# Side-chain replacements in a minibinder against a Bacillota serine hydroxymethyltransferase

This site mixes nonpolar side chains on a helix with amides and charged groups of both signs, so a binder has to cover greasy surface without stranding the polar groups around it. The target is serine hydroxymethyltransferase from Bacillota, possibly a single domain of it. All structures here are computed, and the verdicts reflect predicted interface scores rather than measured affinities.

Target sequence: MKLTKNQEELLNLIYQVVLEQTVSPKEREYFIDAKKRIELGKNFDSEMSELLKELMYIPNSPVVNQFTEEARKRMLVGPSTGGTTHGFSNYQTKK

Starting binder: PSLREKVESLASDIRNVILIFAESDEEPEELYERVKKAKSKKEAKKALKEMMDLMKEILKGVPEERKRAVAAKLKQIEEDFDEVMEELDNN

Computed backbone of the complex, before any changes:
Amino acid sequence: MKLTKNQEELLNLIYQVVLEQTVSPKEREYFIDAKKRIELGKNFDSEMSELLKELMYIPNSPVVNQFTEEARKRMLVGPSTGGTTHGFSNYQTKK
Amino acid sequence: PSLREKVESLASDIRNVILIFAESDEEPEELYERVKKAKSKKEAKKALKEMMDLMKEILKGVPEERKRAVAAKLKQIEEDFDEVMEELDNN
């Protein structure tokens, strides 16, 4: 099994999410299931897409929201030409 | 935090480690509920010890690489367990 650096970091984040006491039982179940399938050799991107899809239908804790944002960023970095909607205001914090 | 809060937080941490590696959630959830419903310090100690023993048994089958992902939490659990068990004995 060969994961990219970004994929390894996301897998480590999954472990940290599962360990957070503030995640709901359903959130924890989805993360554990994704982790197990990835570690059995299932396709990483497919499992992440399924995880994010499942999370859309339940309430998300703050740590899961943070994970979702990080996962989307790392999964969309590939051949993307730098999504114009993300480039307008997010580079600098306005006062 | 109160002793009750420390006991329940420790049990939650142990349960979460077990859930990462176990095939079934039945036993860790049952033990966790027993901690929450304990009516005496003796019952709480017994349930916490059973949870700790279960966690250690499950970890025997886990490759070291995978244990590394939870190593910081395991160290915290061991320290918290010692502290909480001492408090349950003395208070």
């Amino acid at each position: 099994m060969k994961l990219t650096k970004n994929q390894e970091e996301l897998l480590n984040l999954i472990y940290q999410v599962v360990l957070e006491q503030t995640v709901s039982p359903k959130e924890r179940e989805y993360f554990i299931d994704a982790k197990k399938r990835i570690e059995l050799g299932k396709n990483f991107d497919s499992e992440m897409s399924e995880l994010l899809k499942e999370l859309m239908y339940i309430p998300n804790s703050p740590v899961v929201n943070q994970f979702t944002e990080e996962a989307r960023k790392r999964m969309l970095v590939g051949p993307s030409t730098g999504g114009t909607t993300h480039g307008f205001s997010n580079y600098q914090t306005k006062k | 935090p109160s002793l009750r809060e420390k006991v329940e937080s420790l049990a939650s941490d142990i349960r979460n480690v077990i859930l990462i590696f176990a095939e079934s959630d039945e036993e860790p959830e049952e033990l966790y509920e027993r901690v929450k419903k304990a009516k005496s310090k003796k019952e709480a100690k017994k349930a916490l010890k059973e949870m700790m023993d279960l966690m250690k048994e499950i970890l025997k089958g886990v490759p070291e690489e995978r244990k590394r992902a939870v190593a910081a939490k395991l160290k915290q659990i061991e320290e918290d367990f010692d502290e909480v068990m001492e408090e349950l004995d003395n208070n």

Each mutant is made from, and compared with, the best design so far, called the parent.

## 1. Ile20Phe + Ala22Tyr + Lys73Ile

Binder Ile20, on helix 1, rests against target Tyr15, Val18 and Leu19. The backbone of loop residue Ala22 hydrogen-bonds to target Lys36, and Lys73, on helix 4, touches target Leu19. The mutant is a far poorer predicted binder, with no reliable pose. The added rings may crowd the interface, though no replacement is isolated.

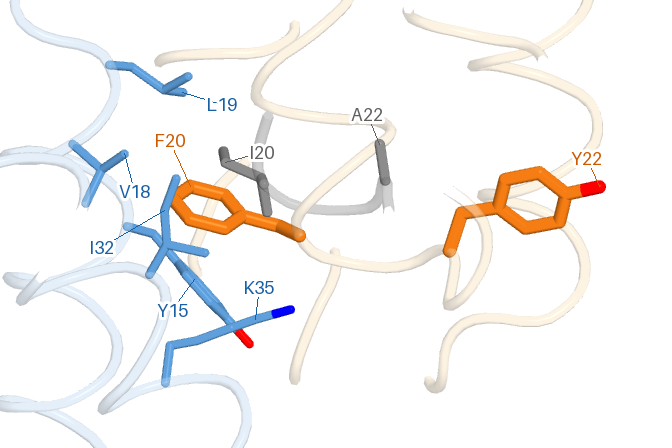
Ile20Phe and Ala22Tyr near target Tyr15, Val18, Leu19 and Lys35, with old side chains gray, new ones orange and target residues blue. In every panel, a dashed line is a polar contact in that particular model; a bond that most other predictions lack is treated as absent in the text.

## 2. Arg66Thr + Lys73Phe

On binder helix 4, Arg66 forms a salt bridge with target Glu39, while Lys73 leans on target Leu19. Predicted binding is reduced, and the binder's placement becomes uncertain. Threonine cannot supply the charge pair, which is one plausible cost.

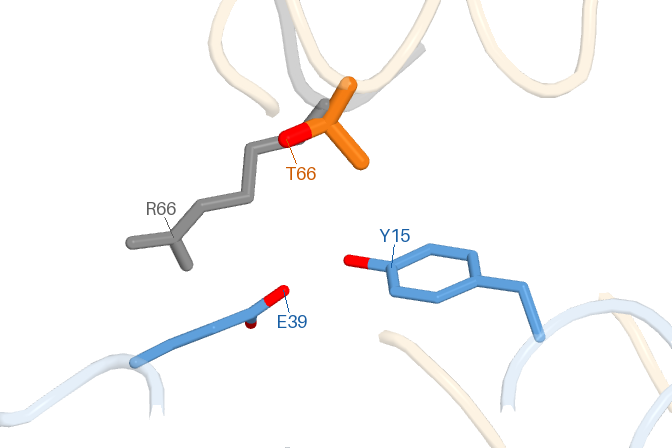
Arg66Thr, overlaid on the parent's pose, near target Tyr15 and Glu39.

## 3. Asp13Thr + Ile20Gln + Ala22Glu

Binder Asp13, on helix 1, hydrogen-bonds to target Gln21, Ile20 covers the nonpolar patch around target Tyr15, and Ala22 meets target Lys36. This mutant is far inferior by the score. Its contacts cannot be read reliably, but burying glutamine's amide against hydrocarbon is probably unfavorable.

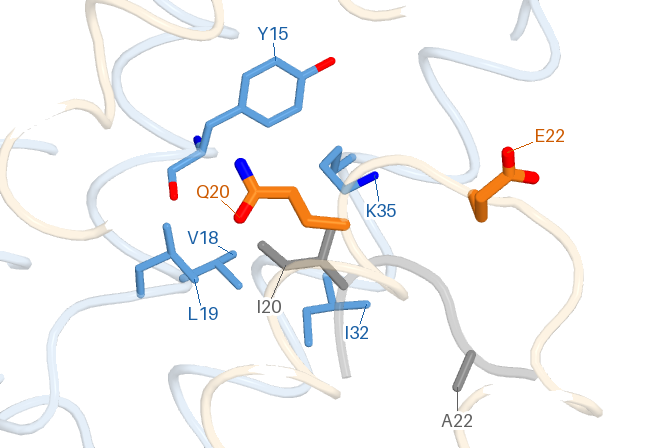
Ile20Gln and Ala22Glu beside target Tyr15, Val18, Leu19 and Lys35.

## 4. Asn16Gln

Binder Asn16, on helix 1, touches target Leu19 and Arg28 and hydrogen-bonds to the latter. Predicted binding is essentially unchanged, and the parent stays. Gln16 keeps only the packing against Arg28. Elsewhere some nonpolar contacts lapse, but binder Arg66 reaches target Leu11 and Asn12, and binder Arg15 no longer crowds the like-charged target Arg28. These shifts may cancel out.

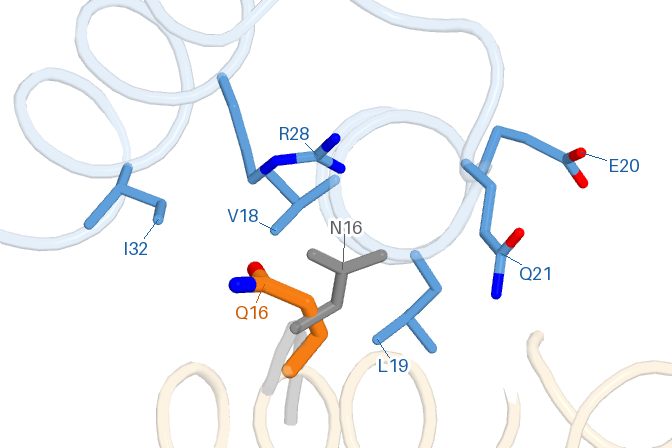
Asn16Gln among target Leu19, Gln21 and Arg28.

## 5. Arg15Glu + Ala69Glu

Binder Arg15, on helix 1, lies near target Arg28. Ala69, on helix 4, touches target Tyr15 and makes a backbone hydrogen bond to target Gln16. Predicted binding is sharply reduced, leaving no trustworthy pose. Charge reversal at 15 should ease repulsion, so a carboxylate pressed against the target at 69 is the likelier, though unproven, liability.

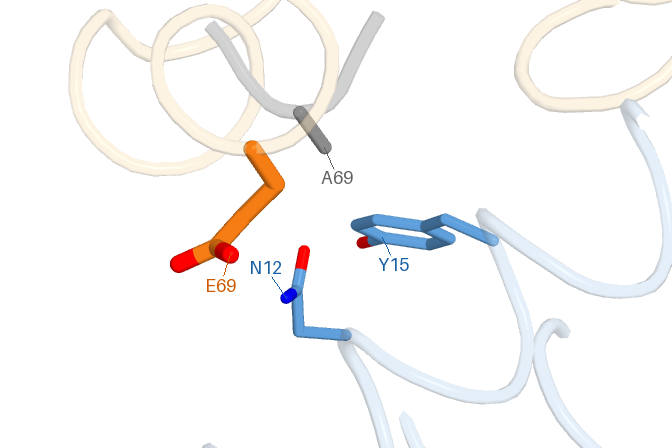
Ala69Glu beside target Asn12 and Tyr15.

## 6. Ser12Phe + Leu19Met + Ile20Lys

Along binder helix 1, Ser12 touches target Gln21, Leu19 grazes target Arg28 and Ile32, and Ile20 occupies the nonpolar patch. The result is a much poorer predicted binder whose position is unresolved. Lys20 would put a charge on that patch, near target Lys35, although the bulk of Phe12 could also matter.

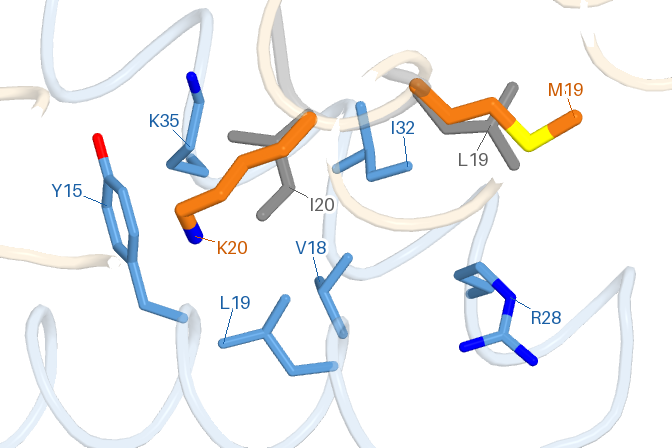
Ile20Lys and Leu19Met, overlaid on the parent's pose, near target Tyr15, Arg28, Ile32 and Lys35.

## 7. Phe21Gln + Glu23Arg

Binder Phe21, ending helix 1, lies against target Tyr15, and loop residue Glu23 brushes target Lys36. By the score the mutant is greatly inferior, and no dependable complex emerges. Losing the aromatic contact and placing a positive charge near Lys36 could both contribute.

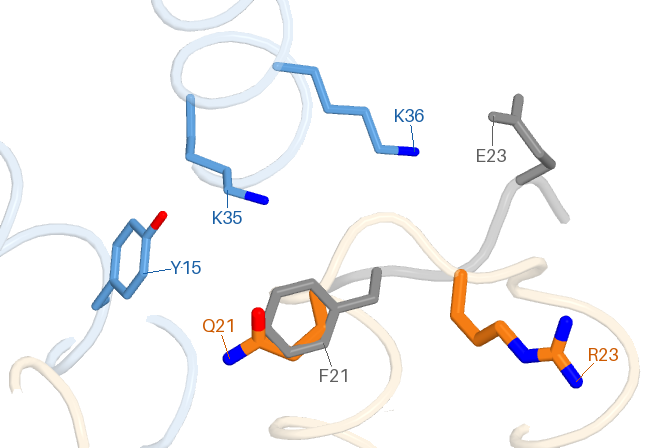
Phe21Gln and Glu23Arg near target Tyr15, Lys35 and Lys36.

## 8. Leu19Ser + Ala22Ser + Arg66Lys

Binder Leu19 skims target Arg28 and Ile32, Ala22 bonds through its backbone to target Lys36, and Arg66 pairs with target Glu39. Predicted binding is reduced. Lysine preserves the charge, but the pose is too uncertain to show whether the bridge survives or to explain the loss.

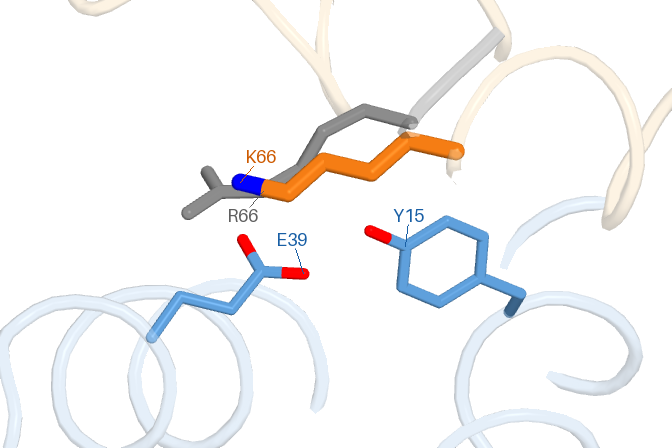
Arg66Lys near target Tyr15 and Glu39.

## 9. Asn16Asp + Val70Tyr

Binder Asn16 hydrogen-bonds to target Arg28, and Val70, on helix 4, nestles against target Tyr15 and Leu19. This is a far poorer predicted binder, without a credible pose. Aspartate could in principle pair with Arg28, so suspicion falls tentatively on fitting tyrosine into valine's space.

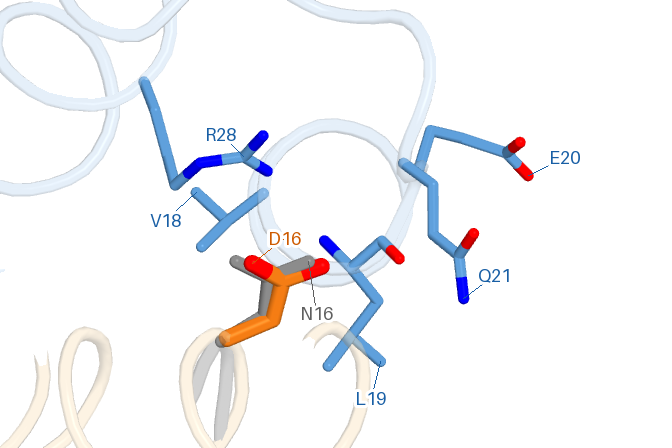
Asn16Asp, overlaid on the parent's pose, near target Leu19, Glu20 and Arg28.

## 10. Ile20Leu

Binder Ile20 contacts target Tyr15, Val18 and Leu19, with a backbone hydrogen bond to target Lys35. Predicted binding is greatly improved, and this mutant becomes the parent. Leu20 retains those contacts and also lies against Lys35. Leucine has the same volume but branches farther from the backbone, which probably suits both the patch and the helix.

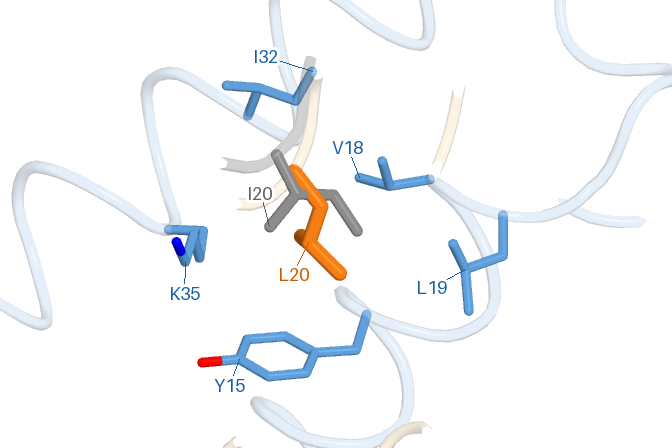
Ile20Leu among target Tyr15, Val18, Leu19, Ile32 and Lys35.

## 11. Arg66Leu

In the new parent, binder Arg66 touches target Tyr15 as well as pairing with target Glu39. The mutant is inferior by the score. Leu66 still meets Tyr15, but the salt bridge disappears and binder Phe21 loses its own Tyr15 contact. Nonpolar contact alone seems not to replace arginine here.

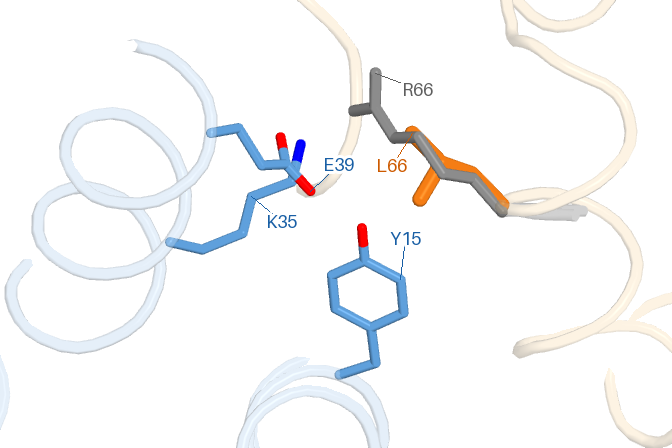
Arg66Leu near target Tyr15, Lys35 and Glu39.

## 12. Leu19Gln + Ala69Tyr

Binder Leu19 lightly touches target Arg28 and Ile32. Ala69 now rests on target Asn12, its backbone bonded to target Gln16. The mutant is a far better predicted binder, and both replacements carry forward. Gln19 remains peripheral, whereas Tyr69 keeps the backbone bond and spreads across target Leu11, Asn12 and Tyr15. That wider coverage is the likely gain, though it is not tested alone.

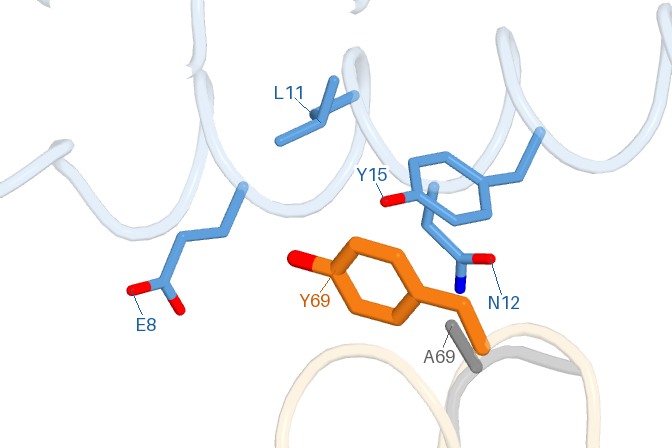
Ala69Tyr beside target Glu8, Leu11, Asn12 and Tyr15.

## 13. Val17Leu

Binder Val17, on helix 1, only just reaches target Leu19. Predicted binding is about the same, so valine stays. Leu17 settles against target Leu19 while binder Asn16 and Val70 lose touch with it, suggesting that contact is merely redistributed.

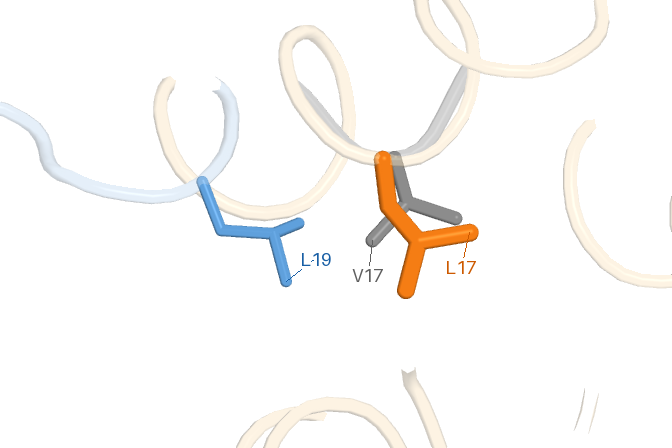
Val17Leu beside target Leu19.

## 14. Gln19Leu + Asp25Gly + Asp53Lys

Binder Gln19 grazes target Arg28 and Ile32, while Asp25 on helix 2 and Asp53 on helix 3 make no persistent target contact. Superior by the score, the mutant becomes the parent. The restored Leu19 remains marginal, and Gly25 and Lys53 stay off the interface, so the contacts do not explain the gain.

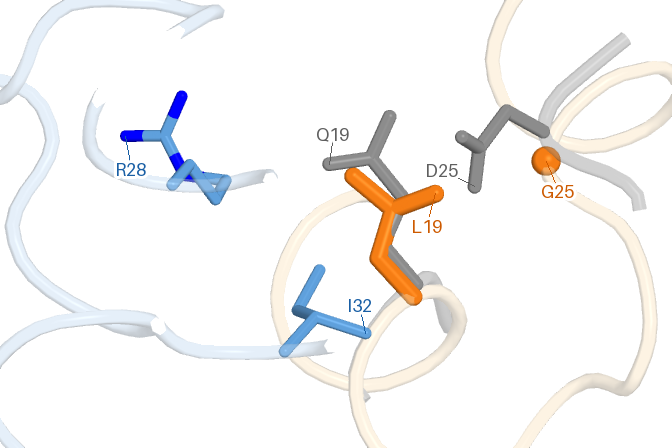
Gln19Leu and Asp25Gly, shown with target Arg28 and Ile32.

## 15. Glu23Asp + Arg66Tyr + Tyr69Leu

Binder Glu23 brushes target Lys36, and Arg66 engages target Tyr15 and Glu39. Tyr69 covers target Leu11, Asn12 and Tyr15, and in this parent also hydrogen-bonds to the backbone of target Glu8. Predicted binding is greatly reduced. Asp23 stays peripheral, Tyr66 touches Glu39 without a salt bridge, and Leu69 misses Glu8 and Leu11. The losses at 66 and 69 probably compound.

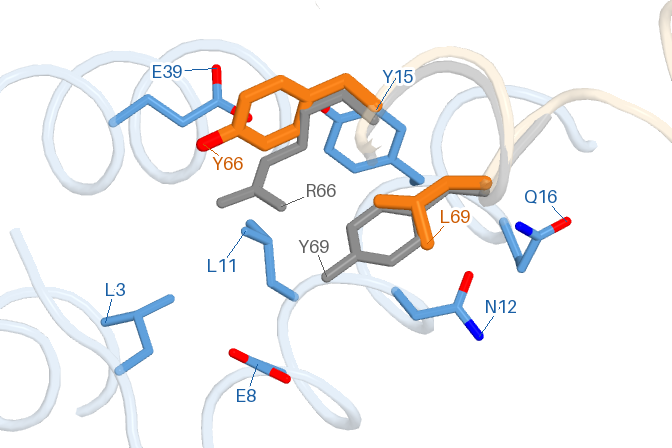
Tyr69Leu and Arg66Tyr near target Glu8, Leu11, Asn12, Tyr15 and Glu39.

## 16. Ser9Arg + Arg66Leu + Tyr69His

Binder Ser9, on helix 1, hydrogen-bonds to target Gln21 through side chain and backbone. Arg66 pairs with target Glu39, and Tyr69 stretches from target Glu8 to Tyr15. The mutant is a poorer predicted binder. Arg9 trades the side-chain bond for packing, and Leu66 gives up the salt bridge. His69 loses Glu8 and Leu11 on the target but hydrogen-bonds to its Asn12, which may partly compensate.

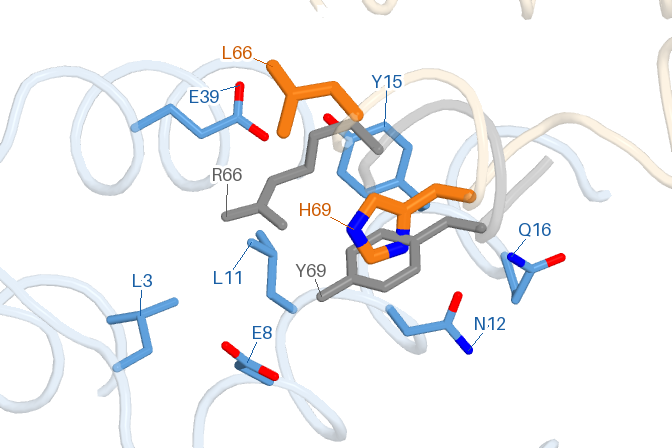
Tyr69His and Arg66Leu near target Glu8, Leu11, Asn12, Tyr15 and Glu39.

## What the predictions favor

Mutant 14 ranks highest and is a far better predicted binder than the start, from which it differs by Ile20Leu + Asp25Gly + Asp53Lys + Ala69Tyr.

Final binder: PSLREKVESLASDIRNVILLFAESGEEPEELYERVKKAKSKKEAKKALKEMMKLMKEILKGVPEERKRYVAAKLKQIEEDFDEVMEELDNN

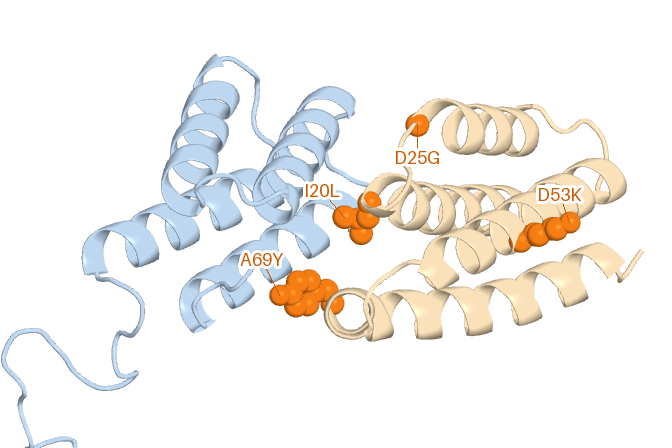
The final complex, with target pale blue, binder pale orange and side chains that differ from the start as orange spheres.

The predictions favor a close nonpolar fit around target Tyr15, Val18 and Leu19, supplied by binder Leu20, Phe21 and Val70. The clearest preference is for leucine over isoleucine at 20. At binder position 69 they appear to favor tyrosine, whose ring extends to target Leu11 and whose hydroxyl can reach the backbone of target Glu8.

Around this core, they favor binder Arg66 opposite target Glu39. The modelled interface also keeps small polar residues at binder positions 9, 12 and 13 beside target Gln21, and accepts either asparagine or glutamine at 16 beside target Arg28.

They disfavor losing arginine at 66. Polar, charged or aromatic residues at binder position 20, glutamine at 21, glutamate at 69 and tyrosine at 70 also look best avoided, although each appears only alongside other replacements.